The target is precorrin-2 dehydrogenase from Alphaproteobacteria.

Target sequence: MFPVSLDLDRLTVAVAGSGAAARQRIRLLTEAGAGDFDVYAPDADAEMVEAAGARLVRRLPEDSDLGALDVLFIADLAEADEKRLAAAARSRKVLVNTEDVRPLCDFHVPAMVRRGDLLLAISTGGASPGLARRLKAHLGQEFGEEWADHINEIASARTRWREEGVPLPELGKRTNALIDEKGWLS

Starting minibinder: QSARRKMRSKALEILEILEKEQKALAAQGEYSPDLESLEDAVEDLIDDLDEMARLEWEEEDESDSDSNQ

Structure prediction before any mutation:
């Protein structure tokens, strides 16, 4: 498995589906800073309407919609629809993630701890979903919400030092000293 | 469409209901440890269902490898 971070501002993404898993995908994309994306939900109930908002399209994607995508998330569709839609998307070189259907996934979304610009991604290669969830909880307690401020403090200090003409090797030493002085990793 | 997938879909719906109820309590300055325990149990069920899916995938990969396309 090769880990990457997708820049959602530069990609065209969609969600197809109308259940709890589809809503979970909407939340994950929004938390990752996704802007506009379409949510294709032909039979959207009140919960799906609330979750999707202005993104809602009350139909499944057609071939022309698929041709415009870079990434498609499929969730909470009937098995025949998910297979048909995944195949149609893949034939157009769209990366597909189909919830709970590994053979219809070109990529996977790991468990994540996000603290501003700090991102910790946890994958067990699918060996233990339970271990991944427990590691996420453990790391989330170990790296609390204050880490968003810690990352910003480091970034500001490094910017200031670069403006002062501090050479690259010394920037690393000063960063380590700042972390040690603050006790953030102890 | 397997029974495992149906159970997993229902578990996600239950989890969403539990999380929504705890959020509503939090808006009133309250918190339910019983809801937290139920959330943990449902998440454990989902983990077990996902483990079953992983074992099924490993069996299919072994069969596909033997078949050789």
């Amino acid at each position: 498995m090769f880990p990457v971070s997708l820049d959602l501002d530069r990609l065209t993404v969609a969600v197809a589906g109308s259940g709890a898993a589809a809503r979970q995908r909407i939340r994950l994309l929004t938390e990752a800073g996704a802007g506009d994306f379409d949510v294709y939900a032909p039979d959207a109930d009140a919960e799906m309407v609330e979750a999707a908002g202005a993104r809602l399209v009350r139909r499944l994607p057609e071939d022309s919609d698929l041709g415009a995508l870079d990434v498609l998330f499929i969730a909470d569709l009937a098995e025949a629809d998910e297979k048909r839609l995944a195949a149609a998307a893949r034939s157009r070189k769209v990366l597909v993630n189909t919830e709970d259907v590994r053979p219809l996934c070109d990529f996977h979304v790991p468990a994540m701890v996000r603290r501003g610009d700090l991102l910790l991604a946890i994958s067990t290669g699918g060996a233990s979903p339970g271990l991944a969830r427990r590691l996420k909880a453990h790391l989330g307690q170990e790296f609390g919400e204050e880490w968003a401020d810690h990352i910003n403090e480091i970034a500001s200090a490094r910017t200031r030092w670069r403006e002062e003409g501090v050479p690259l090797p010394e920037l690393g030493k000063r960063t380590n000293a700042l972390i040690d002085e603050k006790g953030w990793l102890s | 469409q397997s029974a495992r997938r149906k159970m997993r879909s229902k578990a996600l719906e239950i989890l969403e209901i539990l999380e929504k109820e705890q959020k509503a309590l939090a808006a009133q300055g309250e918190y339910s440890p019983d809801l937290e325990s139920l959330e943990d149990a449902v998440e454990d069920l989902i983990d077990d269902l996902d483990e079953m899916a992983r074992l099924e995938w490993e069996e299919e990969d072994e069969s596909d490898s033997d078949s050789n396309q």

All structures and binding effects here come from computation, not measurement.

## Variant 1: R4H and E43G

The binder's Arg4 forms a salt bridge with the target's Asp100, and its Glu43 pairs with and packs against target Arg133. The prediction flags R4H with E43G as probably looser than the starting design, which remains the parent. Both new residues only graze those partners. Binder Asp40 picks up Arg133, but Arg5 loses Asp100 and Arg54 loses Gly126, so both helices seem to suffer.

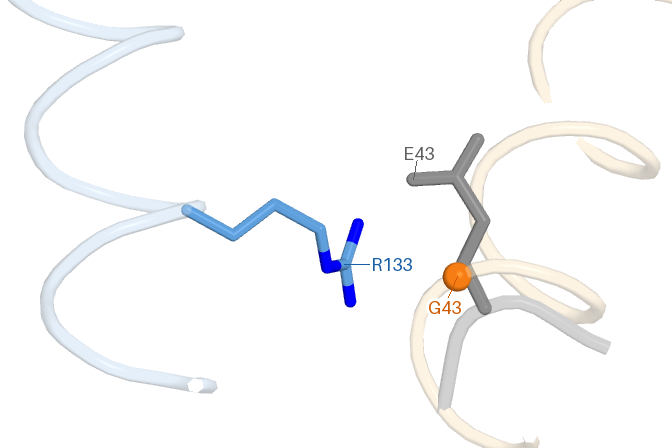
E43G beside Arg133, with the old side chain gray, the new one orange and target residues blue. Each close-up shows one of several predicted models, with close polar atoms joined by dashes; the description keeps to bonds found in a majority of the models.

## Variant 2: D50Y and A53V

On the binder's second helix, Asp50 rests on the target's Pro129, close to the like-charged Asp100, which binder Ala53 brushes. For D50Y with A53V, predicted binding is far lower. The variant has no reliable pose, so crowding by the larger side chains is only a guess.

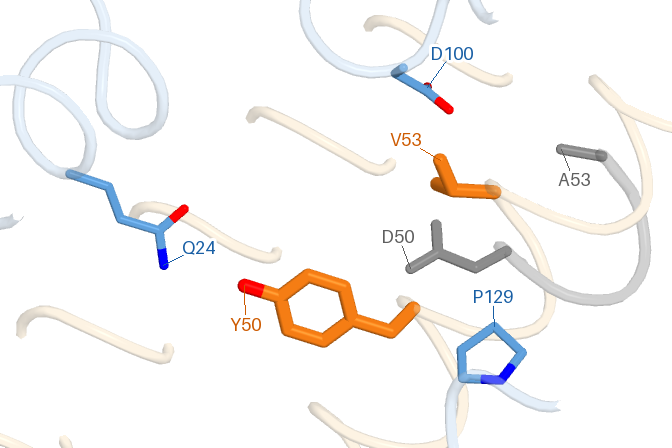
D50Y and A53V laid onto the parent's pose, with target Gln24, Asp100 and Pro129.

## Variant 3: I17K, D40E and E43L

Binder Ile17 has no stable contact, Asp40 just reaches the target's Arg133, and Glu43 pairs with it. Swapped into the parent, I17K, D40E and E43L boost predicted binding, making this the new parent. The longer Glu40 forms a salt bridge to Arg133 while Leu43 packs against it, plausibly dividing the work between charge and nonpolar contact. Lys17 stays clear, and binder Glu13 gains packing on target Ala20.

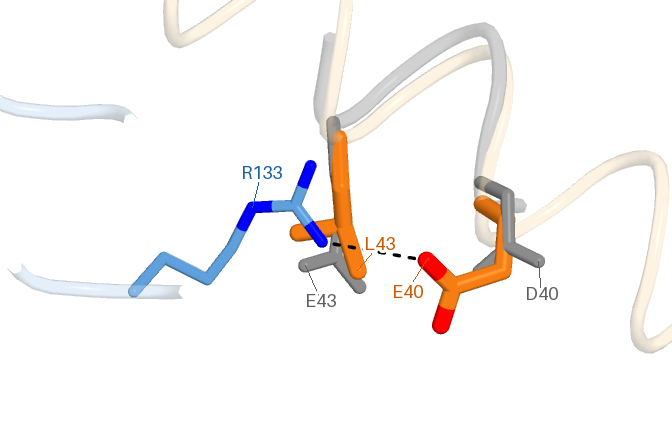
E43L and D40E around target Arg133.

## Variant 4: E16V and S67T

Glu16, on the binder's first helix, packs on the target's Ala20 and Arg23 and pairs with Arg23 and Arg27, near the like-charged Glu47. Binder Ser67 makes no lasting contact. The predicted outcome of E16V with S67T is a loss of affinity. Val16 merely skims Ala20 and Gln24, and binder Lys20 loses target Glu47. Leaving those arginines without their acid is the likely cost.

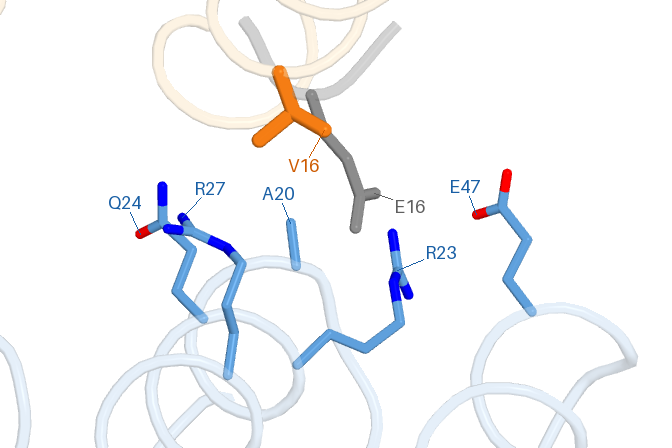
E16V among target Ala20, Arg23, Gln24, Arg27 and Glu47.

## Variant 5: D47L and E51Y

The binder's Asp47 lies against target Gly130 and pairs with Arg133, while its Glu51 grazes Ala127 and Pro129. D47L with E51Y is modelled as probably looser than the parent. Leu47 packs on Pro129, binder Asp50 loses that contact, and Tyr51 finds no partner. Nonpolar packing apparently cannot replace the aspartate's fit and charge.

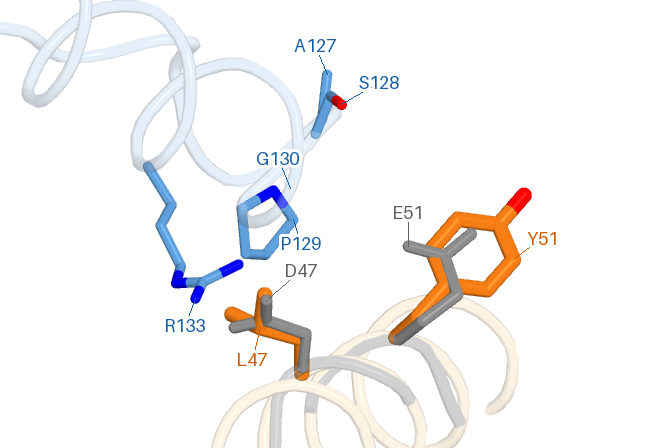
D47L and E51Y near target Ala127, Pro129, Gly130 and Arg133.

## Variant 6: K10E and R54Y

Binder Lys10 is off the interface, while Arg54 packs on the target's Gly126 and Ala127 and hydrogen-bonds to the Ala127 backbone. For K10E with R54Y, computed binding is higher, and both are carried forward. Tyr54 keeps the packing without the hydrogen bond. A flat ring may suit this loop of small residues, though Glu10 could contribute without touching the target.

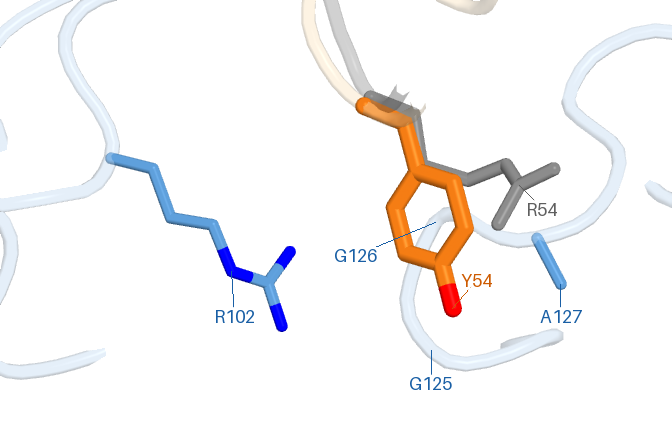
R54Y near target Arg102, Gly125, Gly126 and Ala127.

## Variant 7: R5Y, E40N and D47N

Binder Arg5 pairs with the target's Glu82 and Asp100, and binder Glu40 and Asp47 with Arg133; Asp47 also packs on Pro129 and Gly130. Introduced together, R5Y, E40N and D47N impair predicted binding. Tyr5 hydrogen-bonds to Glu82 and packs on Asp100 and Val101, and binder Gln1 reaches Leu77 and Glu79. Asn40 scarcely meets Arg133, and Asn47 keeps only Pro129. The lost salt bridges probably outweigh the new contacts.

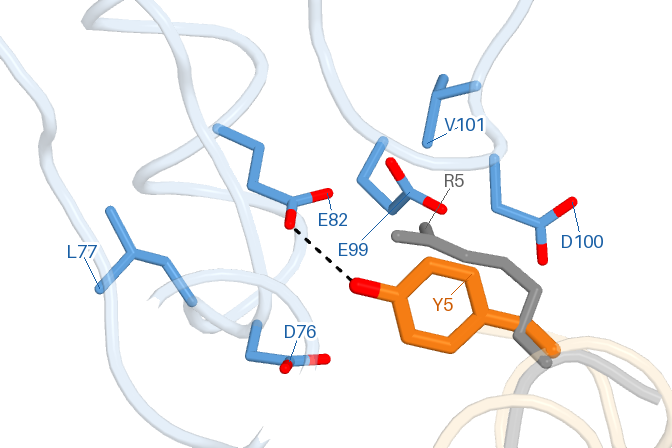
R5Y among target Glu82, Asp100, Val101 and their neighbours.

## Variant 8: R8Y, M52A and W57E

The binder's Arg8 pairs with target Glu99 and Asp100, its Trp57 packs on Arg102, and its Met52 is unengaged. R8Y, M52A and W57E bring a predicted loss of affinity. Tyr8 packs on both acids and hydrogen-bonds to Glu99, but cannot offset their charge, a plausible cost. Glu57 still touches Arg102, without forming a salt bridge.

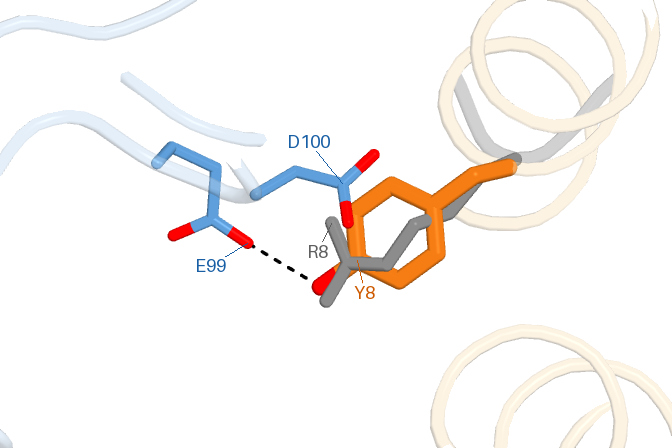
R8Y beside target Glu99 and Asp100.

## Variant 9: Q1M, E21K and E58R

Binder Gln1, Glu21 and Glu58 have no persistent contact with the target. With Q1M, E21K and E58R, the model suggests tighter binding, and this variant becomes the parent. Met1 lightly touches target Leu77 and Glu79, while Lys21 and Arg58 stay clear. These contacts do little to explain the gain.

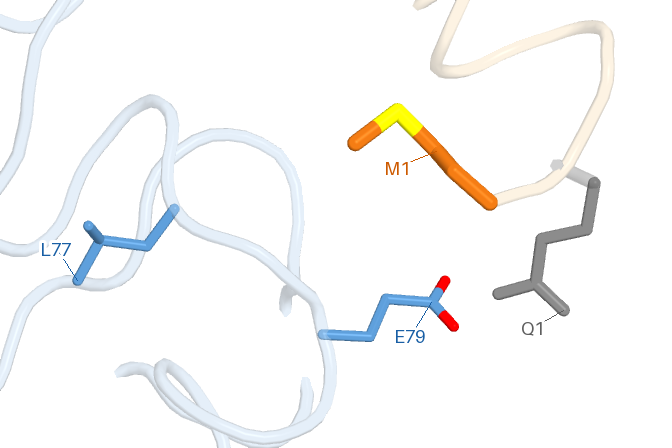
Q1M near target Leu77 and Glu79, with the old binder laid onto the new pose.

## Variant 10: D47E and Y54D

Binder Asp47 contacts the target's Pro129, Gly130 and Arg133, and Tyr54 covers Gly126 and Ala127. For D47E with Y54D, expected binding is lower. Glu47 of the binder keeps the packing and salt bridge, though Asp50 slips off Pro129. Asp54 abandons the loop to pair with target Arg102. Either the missing ring or the longer acid could be responsible.

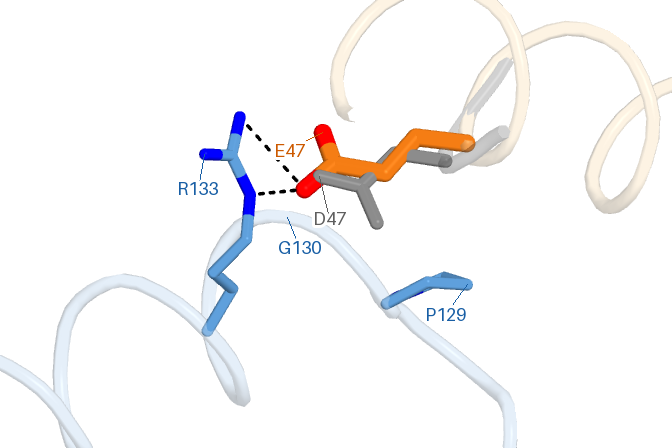
D47E against target Pro129, Gly130 and Arg133.

## Variant 11: R5N and D47W

In this parent, binder Arg5 pairs with target Glu79 and Glu82, and Asp47 with Arg133. Swapping in R5N and D47W severely impairs predicted binding. Asn5 only hydrogen-bonds to Asp100, and Trp47 packs on Pro129, Gly130 and Arg133. Binder Glu40 also loses Arg133, and Glu16 comes off Ala20. Lost charge pairing, perhaps compounded by bulk, is the likely cause.

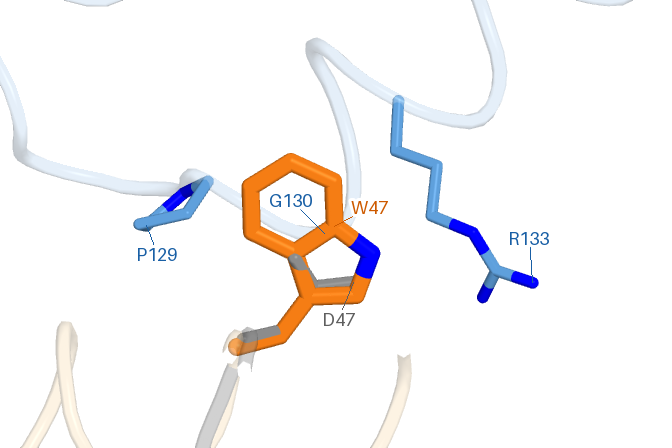
D47W against target Pro129, Gly130 and Arg133.

## Variant 12: E36A, L55E and E62G

Glu36, Leu55 and Glu62 sit on the binder's second helix without engaging the target. The prediction for E36A, L55E and E62G is essentially no change in affinity, and the parent stays. The replacements also make no regular contact, which probably explains the tolerance.

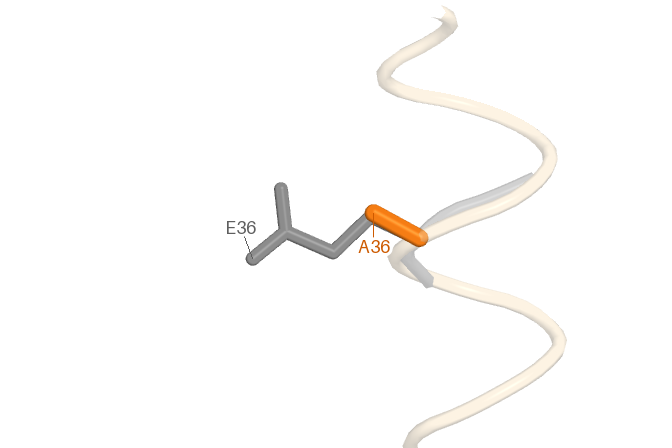
E36A, with no target residue near enough to draw.

## Variant 13: L35I, M52Q and L55E

Binder Leu35, Met52 and Leu55 also lie outside the interface. With L35I, M52Q and L55E, modelled binding is probably indistinguishable from that of the parent, which is kept. None of the new side chains engages the target, suggesting some freedom here.

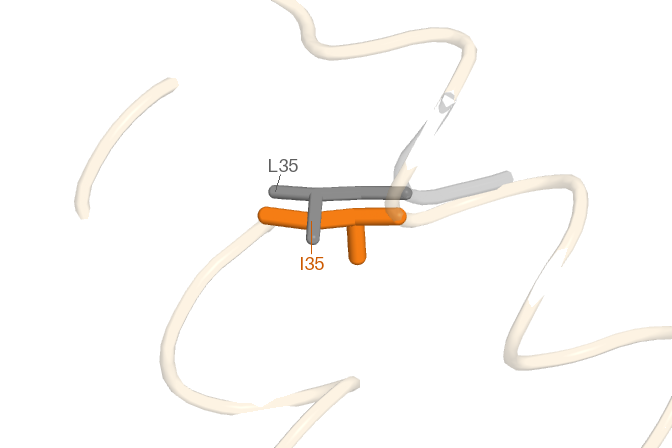
L35I, with no target residue in drawing range.

## Variant 14: E16K, E19K and E51D

Binder Glu16 pairs with the target's Arg23 and Arg27, Glu19 brushes Arg27, and Glu51 grazes Ala127 and Pro129. For E16K, E19K and E51D, predicted binding is much lower. Lys16 pairs with target Glu47 but sits near the positive Arg23, Lys19 disengages, and Asp51 remains marginal. Binder Arg5, Leu12 and Lys20 lose Glu79, Ala21 and Glu47, respectively. Reversing the charge beside the arginines probably unsettles the first helix.

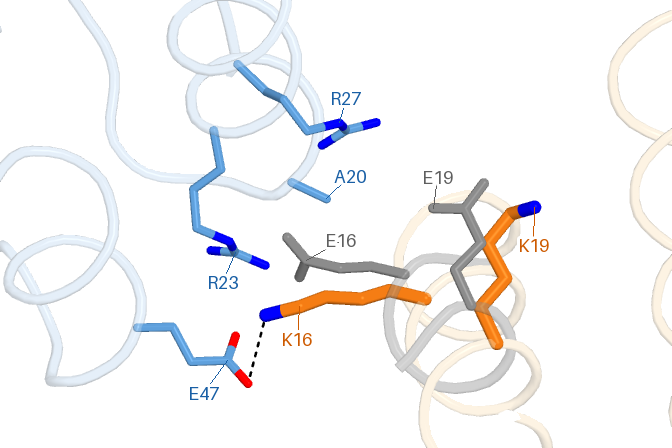
E16K and E19K near target Ala20, Arg23, Arg27 and Glu47.

## Variant 15: R8Y, A27P and S37R

Binder Arg8 bridges target Glu99 and Asp100, while Ala27 and Ser37 have no settled partners. Placed in the parent, R8Y, A27P and S37R weaken computed binding. Tyr8 again trades salt bridges for packing and a hydrogen bond. The repeat points toward a need for positive charge, although Pro27 could also disturb its helix.

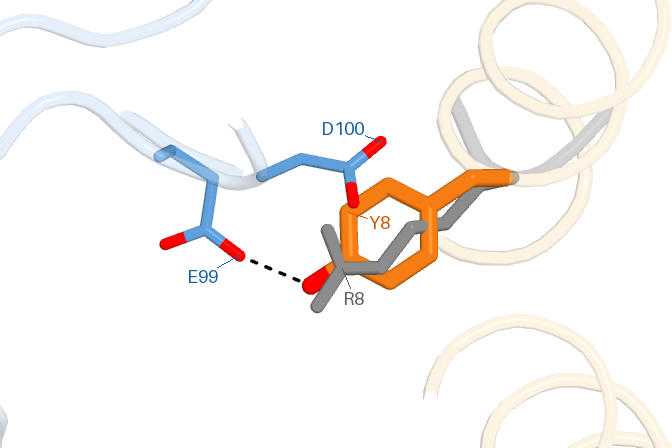
R8Y next to target Glu99 and Asp100.

## Variant 16: R8N, E16D and L43V

The binder's Arg8 pairs with target Glu99 and Asp100, Glu16 both pairs and packs at the Ala20–Arg27 patch, and Leu43 leans on Arg133. R8N, E16D and L43V give a large predicted loss of affinity. Asn8 only hydrogen-bonds to Asp100, and Asp16 keeps its salt bridges but not its packing. Val43 still meets Arg133, yet binder Glu40 and Asp44 lose it, and Leu12 leaves target Ala21. Reach seems to matter alongside charge.

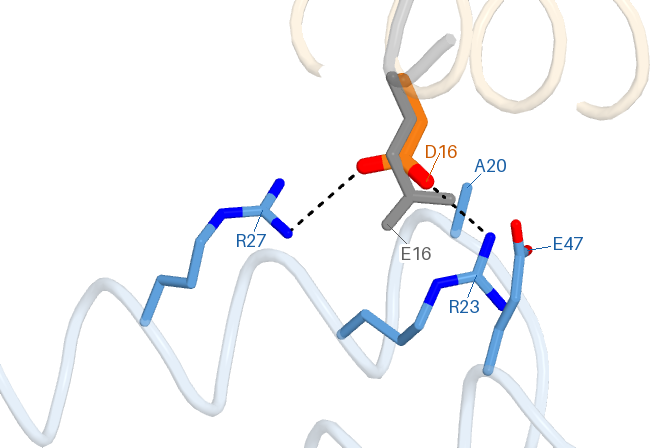
E16D among target Ala20, Arg23, Arg27 and Glu47.

## Variant 17: L12W, E13S and D47L

Binder Leu12 packs on the target's Ala21, Glu13 pairs with Arg23 and hydrogen-bonds to the Ala20 backbone, and Asp47 pairs with Arg133. L12W, E13S and D47L are predicted to bind far more loosely than the parent. Trp12 shifts to Gln24, Ser13 hardly reaches Ala20, and Leu47 packs on Pro129 and Arg133 as binder Asp50 loses Pro129. Lost polar contacts on both helices are a likely reason.

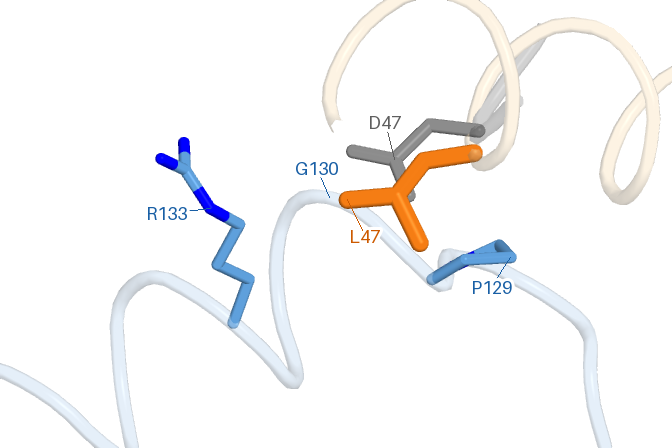
D47L against target Pro129, Gly130 and Arg133.

## What the target wants

Variant 9 is the best overall, with a confidently modelled interface and far stronger predicted binding than the start. It carries Q1M, K10E, I17K, E21K, D40E, E43L, R54Y and E58R.

Final sequence: MSARRKMRSEALEILEKLEKKQKALAAQGEYSPDLESLEEAVLDLIDDLDEMAYLEWREEDESDSDSNQ

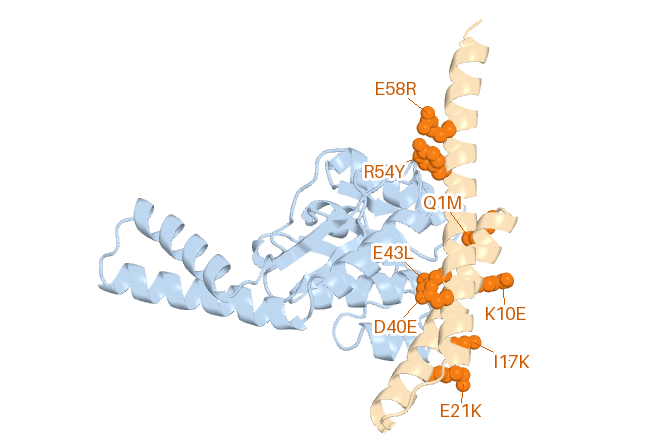
The final complex, with the target pale blue, the binder pale orange and substituted side chains as orange spheres.

Substitutions always came in groups, so individual roles are inferred. On the binder's first helix, the predictions favor arginines at 4, 5 and 8 facing the target's acidic Glu79, Glu82, Glu99 and Asp100. They also favor Leu12 on target Ala21 and glutamates at 13 and 16 facing the Arg23–Arg27 patch, with binder Lys20 meeting target Glu47.

On the second helix, they favor binder Glu40, Asp44 and Asp47 around target Arg133, with Leu43 packed against it. Binder Asp50 rests on target Pro129, aromatic Tyr54 on Gly126 and Ala127, and Trp57 on Arg102.

The predictions disfavor neutralizing the first helix's arginines, shortening or reversing Glu16, shrinking Leu43, and adding bulk at 12 or at 50 and 53. Every variant replacing Asp47 fares worse, even with glutamate. Binder positions 35, 36, 52, 55 and 62 appear tolerant.